User: The target is a Cdc6 C-terminal domain-containing protein from Halobacteria.

Target sequence: MQDELESLPTQSQLTLFSLLQLEAEGKTPCKRSDIYERYQLVANLIDTDIVSNRTIHDRISQLRLKGFIKHDERNDGIHGGSYYLYSLDIRQEIVENALQQSNARVSDLFEA

Starting nanobody: QVQLVESGGGLVQAGGSLRLSCAASGSISNIYWMGWYRQAPGKQRELVAAIYDDGSTVYADSVKGRFTISRDNAKNTVYLQMNSLKPGDTAVYYCNLVDFAGGRLHFYWGQGTQVTVSS

Model: All structures and outcomes here are a model's predictions, plausible but unconfirmed by measurement.

User: What happens with Tyr32Ala and Leu105Tyr in the nanobody?

Model: Tyr32, in CDR1, rests against target Leu45 and Leu109 (numbering is sequential along each chain). Leu105, in CDR3, contacts target Phe17 and Leu109, and its backbone hydrogen-bonds to Gln21. The mutant greatly underperforms the starting design in silico and has no reliable binding pose. Shrinking one hydrophobic contact while enlarging another may spoil the fit.

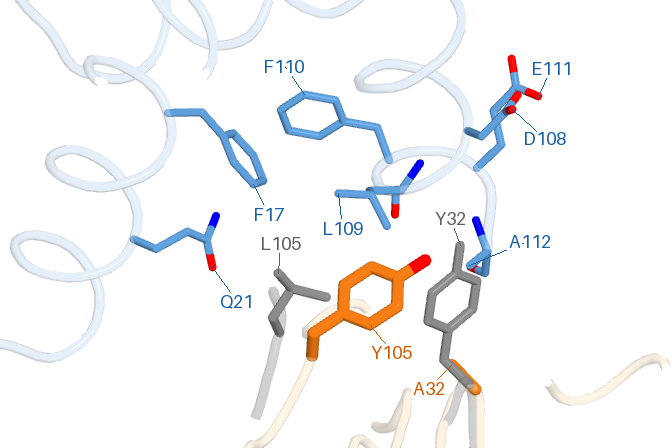
Tyr32Ala and Leu105Tyr near target Phe17, Gln21 and Leu109, with old side chains gray, new ones orange and target residues blue. Throughout, dashed lines are the polar contacts of just the one model drawn; the text follows the consensus of the predictions, so the two can differ.

User: What about Tyr32Phe with Trp33Met?

Model: Both original CDR1 rings touch target Leu45, and Trp33 also covers target Asn44. Predicted binding is much weaker than for the start, and the placement is uncertain. Losing the broad indole surface, the tyrosine hydroxyl or both could be responsible.

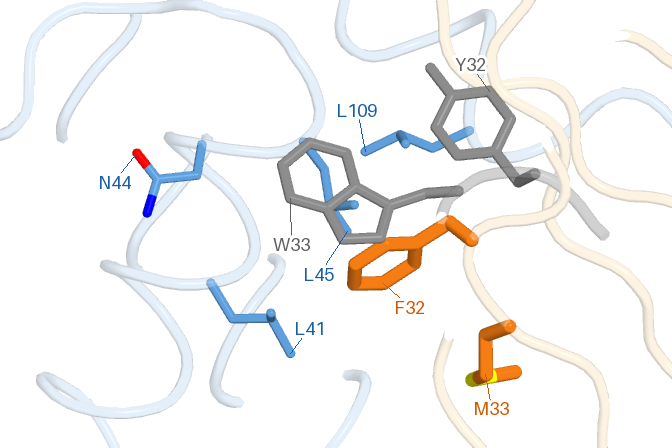
Tyr32Phe and Trp33Met beside target Asn44, Leu45 and Leu109.

User: And Leu105Arg with Phe107Gln?

Model: In CDR3, Leu105 meets target Phe17 and Leu109, while Phe107 lies against target Arg38, Leu41 and Leu45. The pair is predicted to impair binding severely, leaving no dependable pose. Charged and polar replacements probably suit this largely hydrophobic surface poorly.

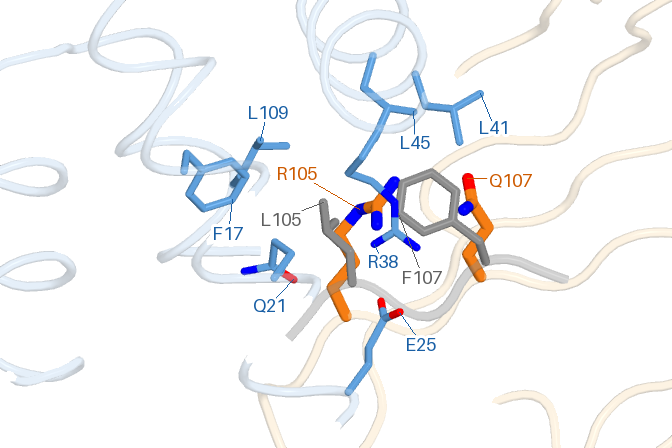
Leu105Arg and Phe107Gln with target Phe17, Arg38, Leu41 and Leu45.

User: How do Asn30Ser and Gly103Ser fare?

Model: Asn30 in CDR1 only grazes target Ala112, and Gly103 in CDR3 brushes target Phe110. This mutant outperforms the start in silico and becomes the best design so far. Each serine makes only glancing contact with target Glu111, so the contacts do not explain the gain.

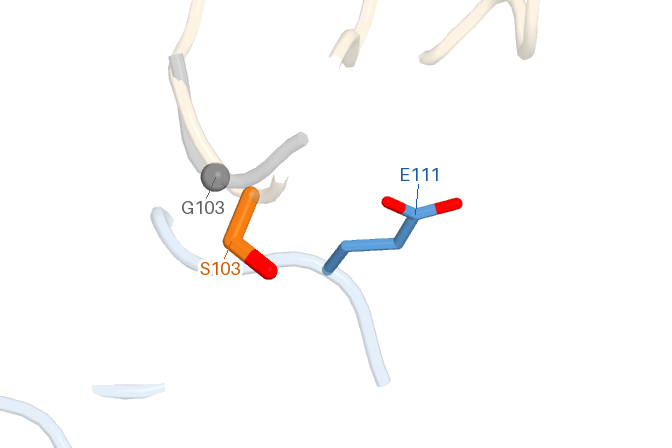
Gly103Ser next to target Glu111.

User: With those serines kept, what do Tyr32Lys and Arg104His do?

Model: Tyr32 now touches target Leu45 and hydrogen-bonds to its backbone, while Arg104 in CDR3 leans on target Ala24. The pair is predicted to improve binding, and both mutations are carried forward.

Lys32 hydrogen-bonds to the backbone of target Glu111 and contacts Ala112, whereas His104 just skims target Glu96. Binder Phe100 trades target Leu109 for Ala112, binder Leu105 takes over from Phe107 against target Leu45, and binder Tyr52 moves its hydrogen bond from the backbone of target Leu45 to that of Asn44. A long, positive lysine plausibly suits the target's acidic C-terminal end, though either mutation could supply the gain.

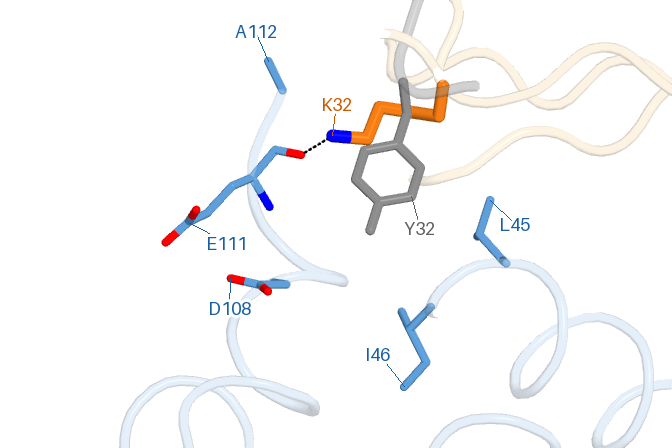
Tyr32Lys among target Leu45, Asp108, Glu111 and Ala112.

User: What comes of adding Tyr52Leu and Phe100Tyr?

Model: Tyr52 in CDR2 bonds to the backbone of target Asn44 and touches Leu45. Phe100 in CDR3 lies along the target's tail, Phe110, Glu111 and Ala112. Predicted binding is far weaker than for the best design so far, with no trustworthy pose. Leucine cannot make the hydrogen bond, and a hydroxyl at position 100 may disturb the fit against the tail.

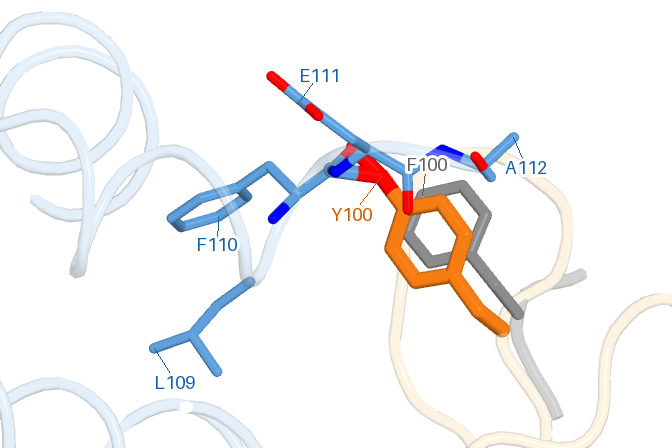
Phe100Tyr beside target Phe110, Glu111 and Ala112.

User: How about Trp33Leu and Phe100His?

Model: Trp33 covers target Asn44 and Leu45, and Phe100 sits against the tail. The mutant underperforms badly in silico and cannot be placed with confidence. Both replacements reduce hydrophobic surface, which may loosen two parts of the interface at once.

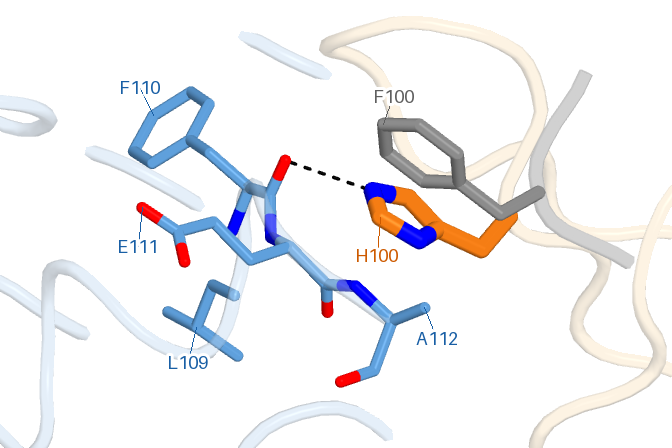
Phe100His with target Leu109 through Ala112.

User: What if Phe100His comes with Val98Trp instead?

Model: Val98 in CDR3 touches target Leu45, while Phe100 meets the tail. Predicted binding is again much weaker, without a settled pose. Tryptophan may be too bulky for the valine's space, but its effect cannot be separated from the histidine's.

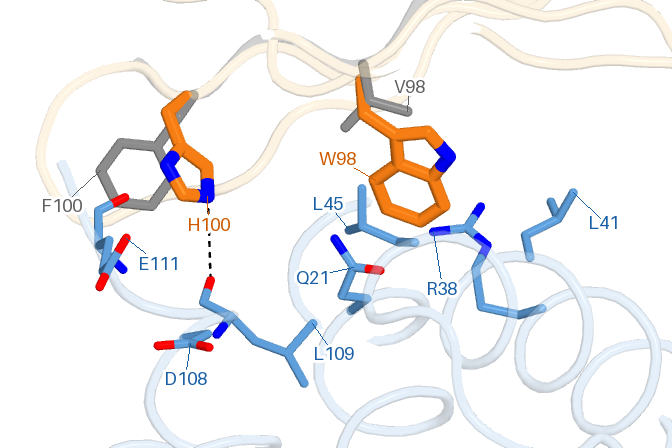
Val98Trp and Phe100His near target Leu41, Leu45 and Leu109.

User: What do Ser30Val and Tyr52Phe give?

Model: Ser30 hardly reaches target Ala112, while Tyr52 contacts target Leu45 and bonds to the Asn44 backbone. These mutations are predicted to impair binding greatly, and no clear pose emerges. Phenylalanine keeps the ring but lacks the hydrogen-bonding hydroxyl, a plausible cause, although the valine may also affect CDR1.

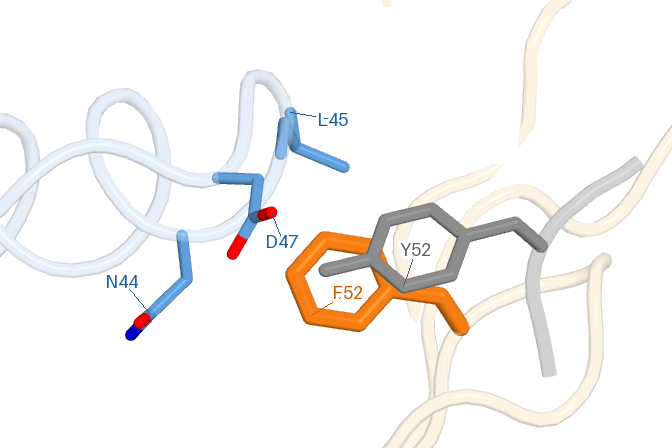
Tyr52Phe beside target Asn44, Leu45 and Asp47.

User: And Tyr52Trp with Leu105Tyr?

Model: Tyr52 engages target Asn44 and Leu45. Leu105 sits among target Phe17, Leu45 and Leu109, with its backbone bonded to Gln21. The mutant underperforms the best design so far in silico.

Trp52 bonds to the backbone of target Leu45 and reaches Asp47. Tyr105 keeps the hydrophobic contacts but exchanges the bond to target Gln21 for one to the Leu109 backbone, and binder Lys32 loses its bond to target Glu111. The larger rings seem to fit at the expense of existing hydrogen bonds.

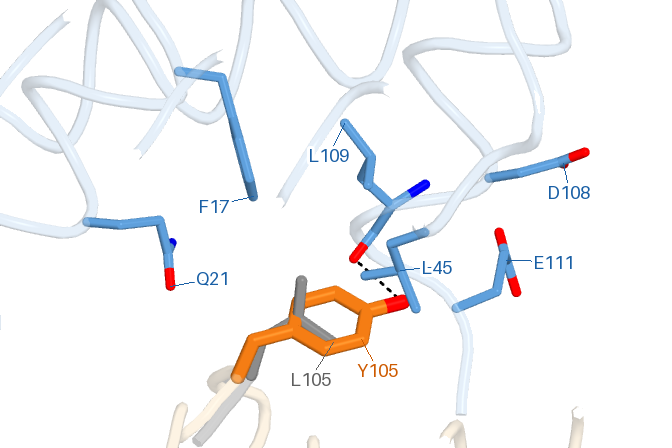
Leu105Tyr among target Phe17, Gln21, Leu45 and Leu109.

User: What happens with Lys32Tyr and Val58Lys?

Model: Lys32 holds the backbone of target Glu111 and touches Ala112, whereas Val58 in CDR2 has no consistent target contact. Predicted binding is far weaker.

Lys58 forms a salt bridge with target Asp47 and a hydrogen bond to the Asn44 backbone. Tyr32 returns to target Leu45, and binder Tyr52, Phe100 and Phe107 resume their earlier contacts. Losing the lysine's link to the tail may outweigh the new salt bridge.

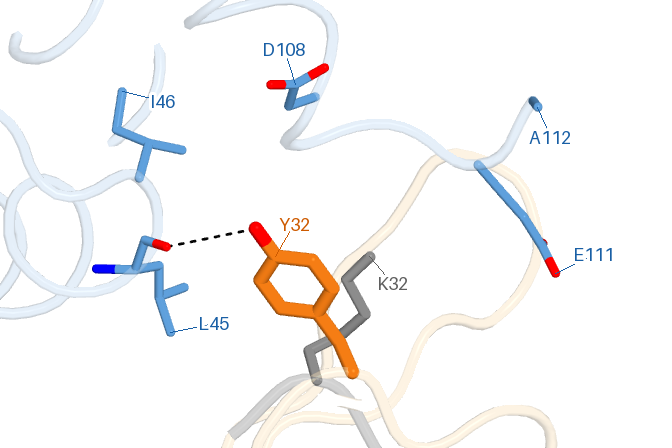
Lys32Tyr with target Leu45, Glu111 and Ala112.

User: What about Val58Lys with His106Trp?

Model: Neither Val58 nor His106, in CDR3, touches the target steadily. Predicted binding is stronger, making this the best design so far.

Lys58 again pairs with target Asp47 and bonds to the Asn44 backbone, while Trp106 merely brushes target Glu25. Binder Tyr52 adds a bond to the backbone of target Leu45, and binder His104 gains one to target Gln21. Lysine's reach and charge probably suit Asp47, though tryptophan may help indirectly. This also suggests that Lys32Tyr is the liability in the previous mutant.

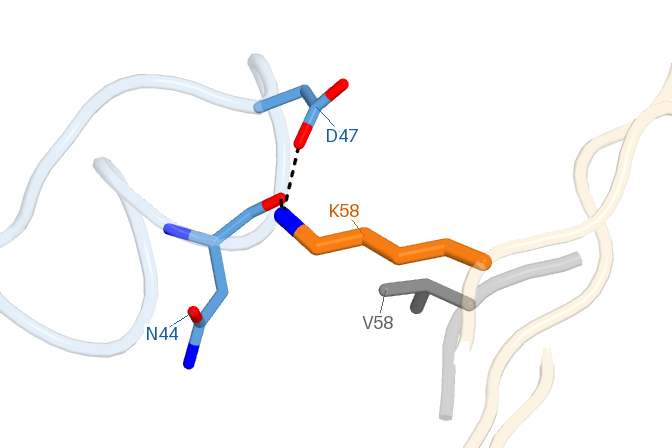
Val58Lys beside target Asn44 and Asp47.

User: On that design, what do Tyr52His and Phe100Leu do?

Model: Tyr52 now bonds to the backbones of target Asn44 and Leu45, and Phe100 still lines the tail. The pair is predicted to impair binding. Leu100 keeps the tail contacts and His52 touches target Leu45, but the tyrosine's hydrogen bonds disappear, as does the salt bridge from binder Lys58. Binder Ser103 gains a bond to target Glu96, apparently too little to compensate.

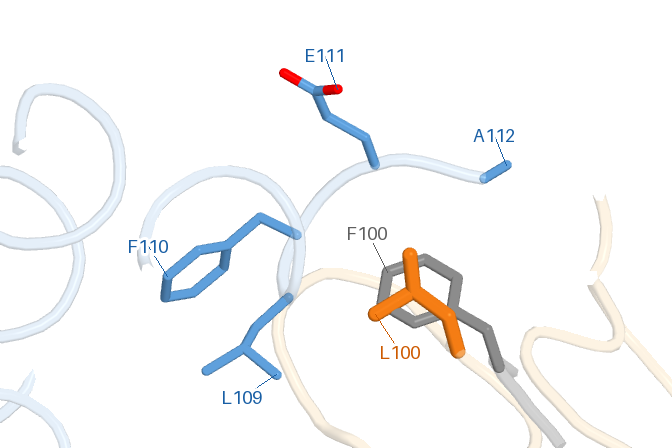
Phe100Leu alongside target Phe110, Glu111 and Ala112.

User: How do Phe100Met and Phe107Ser fare?

Model: Phe100 rests on the tail, and Phe107 on target Arg38 and Leu41. In silico, the mutant underperforms by a wide margin. The nanobody adopts a different pose, with Met100 against target Asn97 and Ser107 bonding to target Asp3 and the Met1 backbone. Removing both rings probably takes away packing that favors the original orientation.

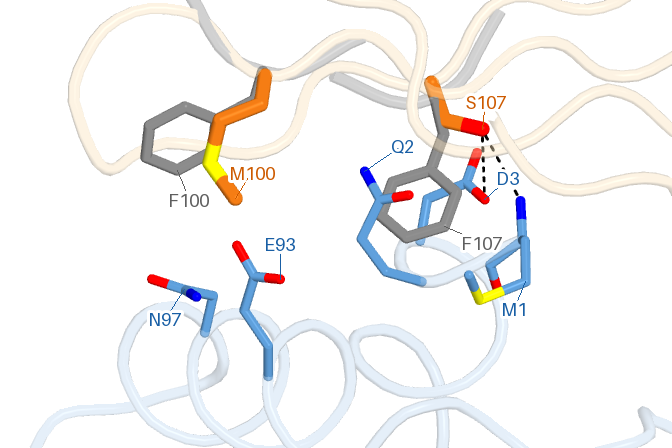
Phe100Met and Phe107Ser with target Met1, Asp3 and Asn97.

User: And Lys32Arg with Phe100Ile?

Model: In the best design so far, Lys32 bonds to the backbones of target Asp108 and Glu111, while Phe100 spans target Phe110 to Ala112. Predicted binding is much weaker for the mutant. Arg32 gains a salt bridge with target Asp108 but lets go of Glu111 and Ala112, and Ile100 misses target Phe110. Holding the tail seems to depend on shape as well as charge.

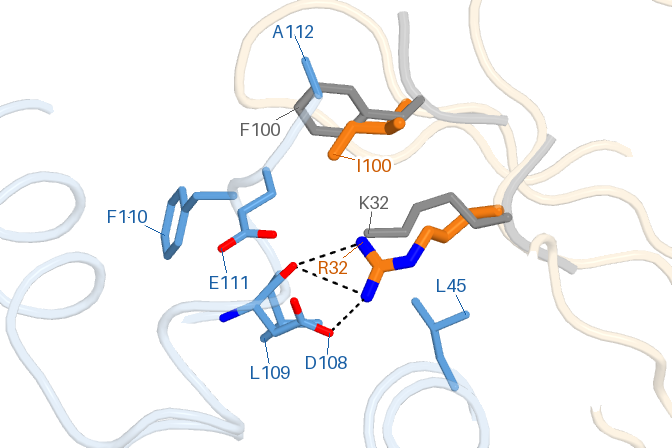
Lys32Arg and Phe100Ile near target Asp108 through Ala112.

User: What do Ser30Arg and Phe100His give?

Model: Ser30 lightly touches target Ala112, at the end of the tail that Phe100 covers. The mutations are predicted to impair binding sharply. Arg30 bonds to the backbone of target Ala112, and His100 to that of target Glu111, but binder Lys32, Tyr52 and Lys58 all lose bonds to the target backbone. The new interactions may pull the interface out of register.

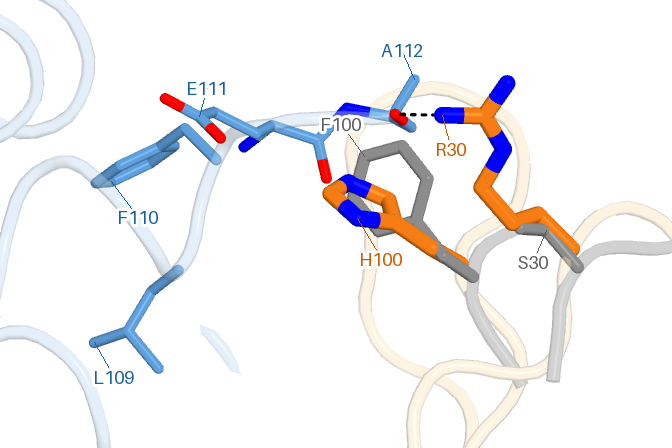
Ser30Arg and Phe100His beside target Phe110, Glu111 and Ala112.

User: What about Phe100Tyr with Leu105Ile?

Model: Phe100 contacts target Phe110 through Ala112, and Leu105 contacts target Phe17, Leu45 and Leu109. This mutant underperforms heavily in silico. Ile105 preserves the leucine's contacts, but Tyr100 leaves target Phe110 and Ala112 and bonds to the Asp108 backbone. Binder Lys32 also loses its bond to target Glu111. The hydroxyl may redirect the ring, though a cost from isoleucine cannot be excluded.

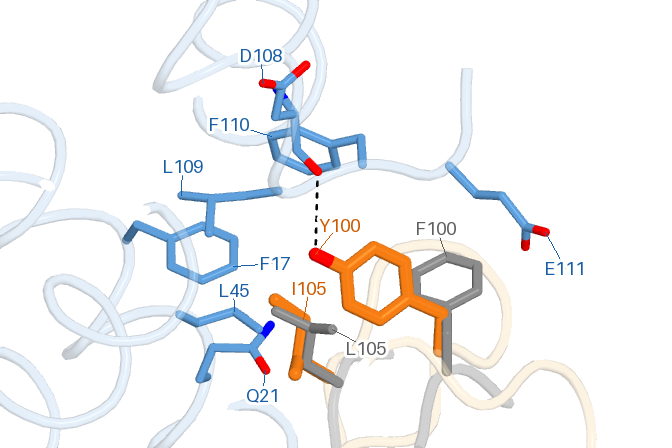
Phe100Tyr and Leu105Ile with target Phe17, Asp108, Leu109 and Phe110.

User: How about Phe100Glu and Phe107Met?

Model: Phe100 runs along the target's tail, while Phe107 leans on target Arg38 and Leu41. The pair is predicted to impair binding severely, and the nanobody has no reliable placement. Glutamate puts a negative charge beside the already acidic tail, where it may be repelled, and methionine may not make up for the flat ring lost at position 107.

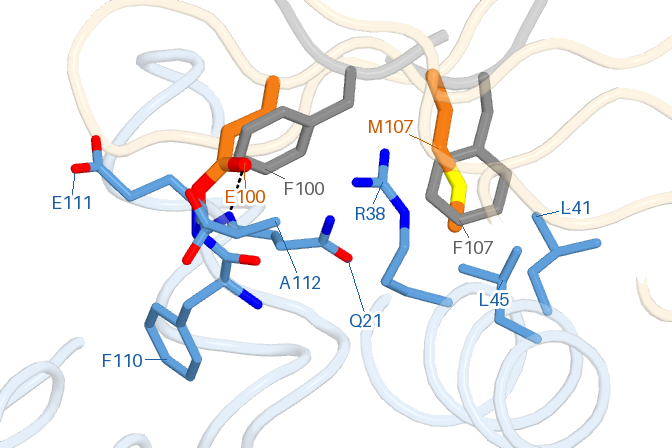
Phe100Glu and Phe107Met near target Arg38, Leu41, Phe110 and Glu111.

User: What happens with Lys32Tyr and His104Arg?

Model: Lys32 bonds to the backbones of target Asp108 and Glu111, and His104 to target Gln21 and Glu25. Restoring the starting residues makes predicted binding far weaker. Tyr32 simply rests on target Leu45, and Arg104 bonds to the backbone of target Ala24. Giving up both sets of polar contacts likely explains the drop.

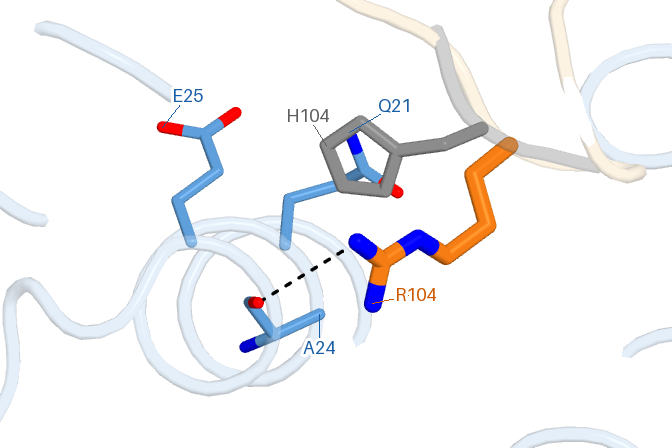
His104Arg near target Gln21, Ala24 and Glu25.

User: Which design is best overall, and what does this target want from a binder?

Model: The best carries Asn30Ser, Tyr32Lys, Val58Lys, Gly103Ser, Arg104His and His106Trp. It far outperforms the start in silico, and its interface is modelled with confidence.

Final sequence: QVQLVESGGGLVQAGGSLRLSCAASGSISSIKWMGWYRQAPGKQRELVAAIYDDGSTKYADSVKGRFTISRDNAKNTVYLQMNSLKPGDTAVYYCNLVDFAGSHLWFYWGQGTQVTVSS

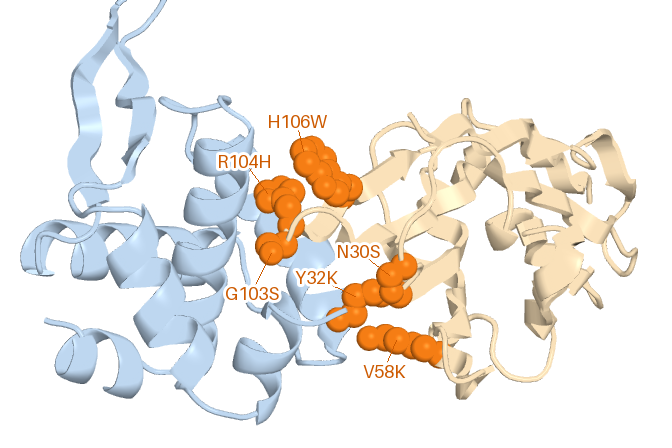
The whole complex, with the target pale blue, the binder pale orange and side chains that differ from the start as orange spheres.

The predictions favor a hydrophobic center. Binder Trp33 and Val98 cover target Leu45, binder Leu105 fits among target Phe17, Leu45 and Leu109, and binder Phe107 meets target Arg38 and Leu41. Binder Phe100 lines the tail, and every mutant replacing it underperforms in silico. The unchanged framework adds Tyr37, Leu47 and Trp109 around target Leu41 and Asn44, while binder Arg45 pairs with target Glu37.

Around that center, they favor hydrogen-bonding side chains with suitable reach: lysine at 32 for the target's C-terminal backbone, tyrosine at 52 for the backbone of target Asn44 and Leu45, lysine at 58 for target Asp47, and histidine at 104 for target Gln21 and Glu25. Because the mutations come in pairs, these individual preferences remain inferences.

The predictions argue against shrinking the central aromatic residues, making the hydrophobic center polar or crowding position 98. They also disfavor new hydrogen bonds or salt bridges that come at the cost of the existing hold on the target's tail.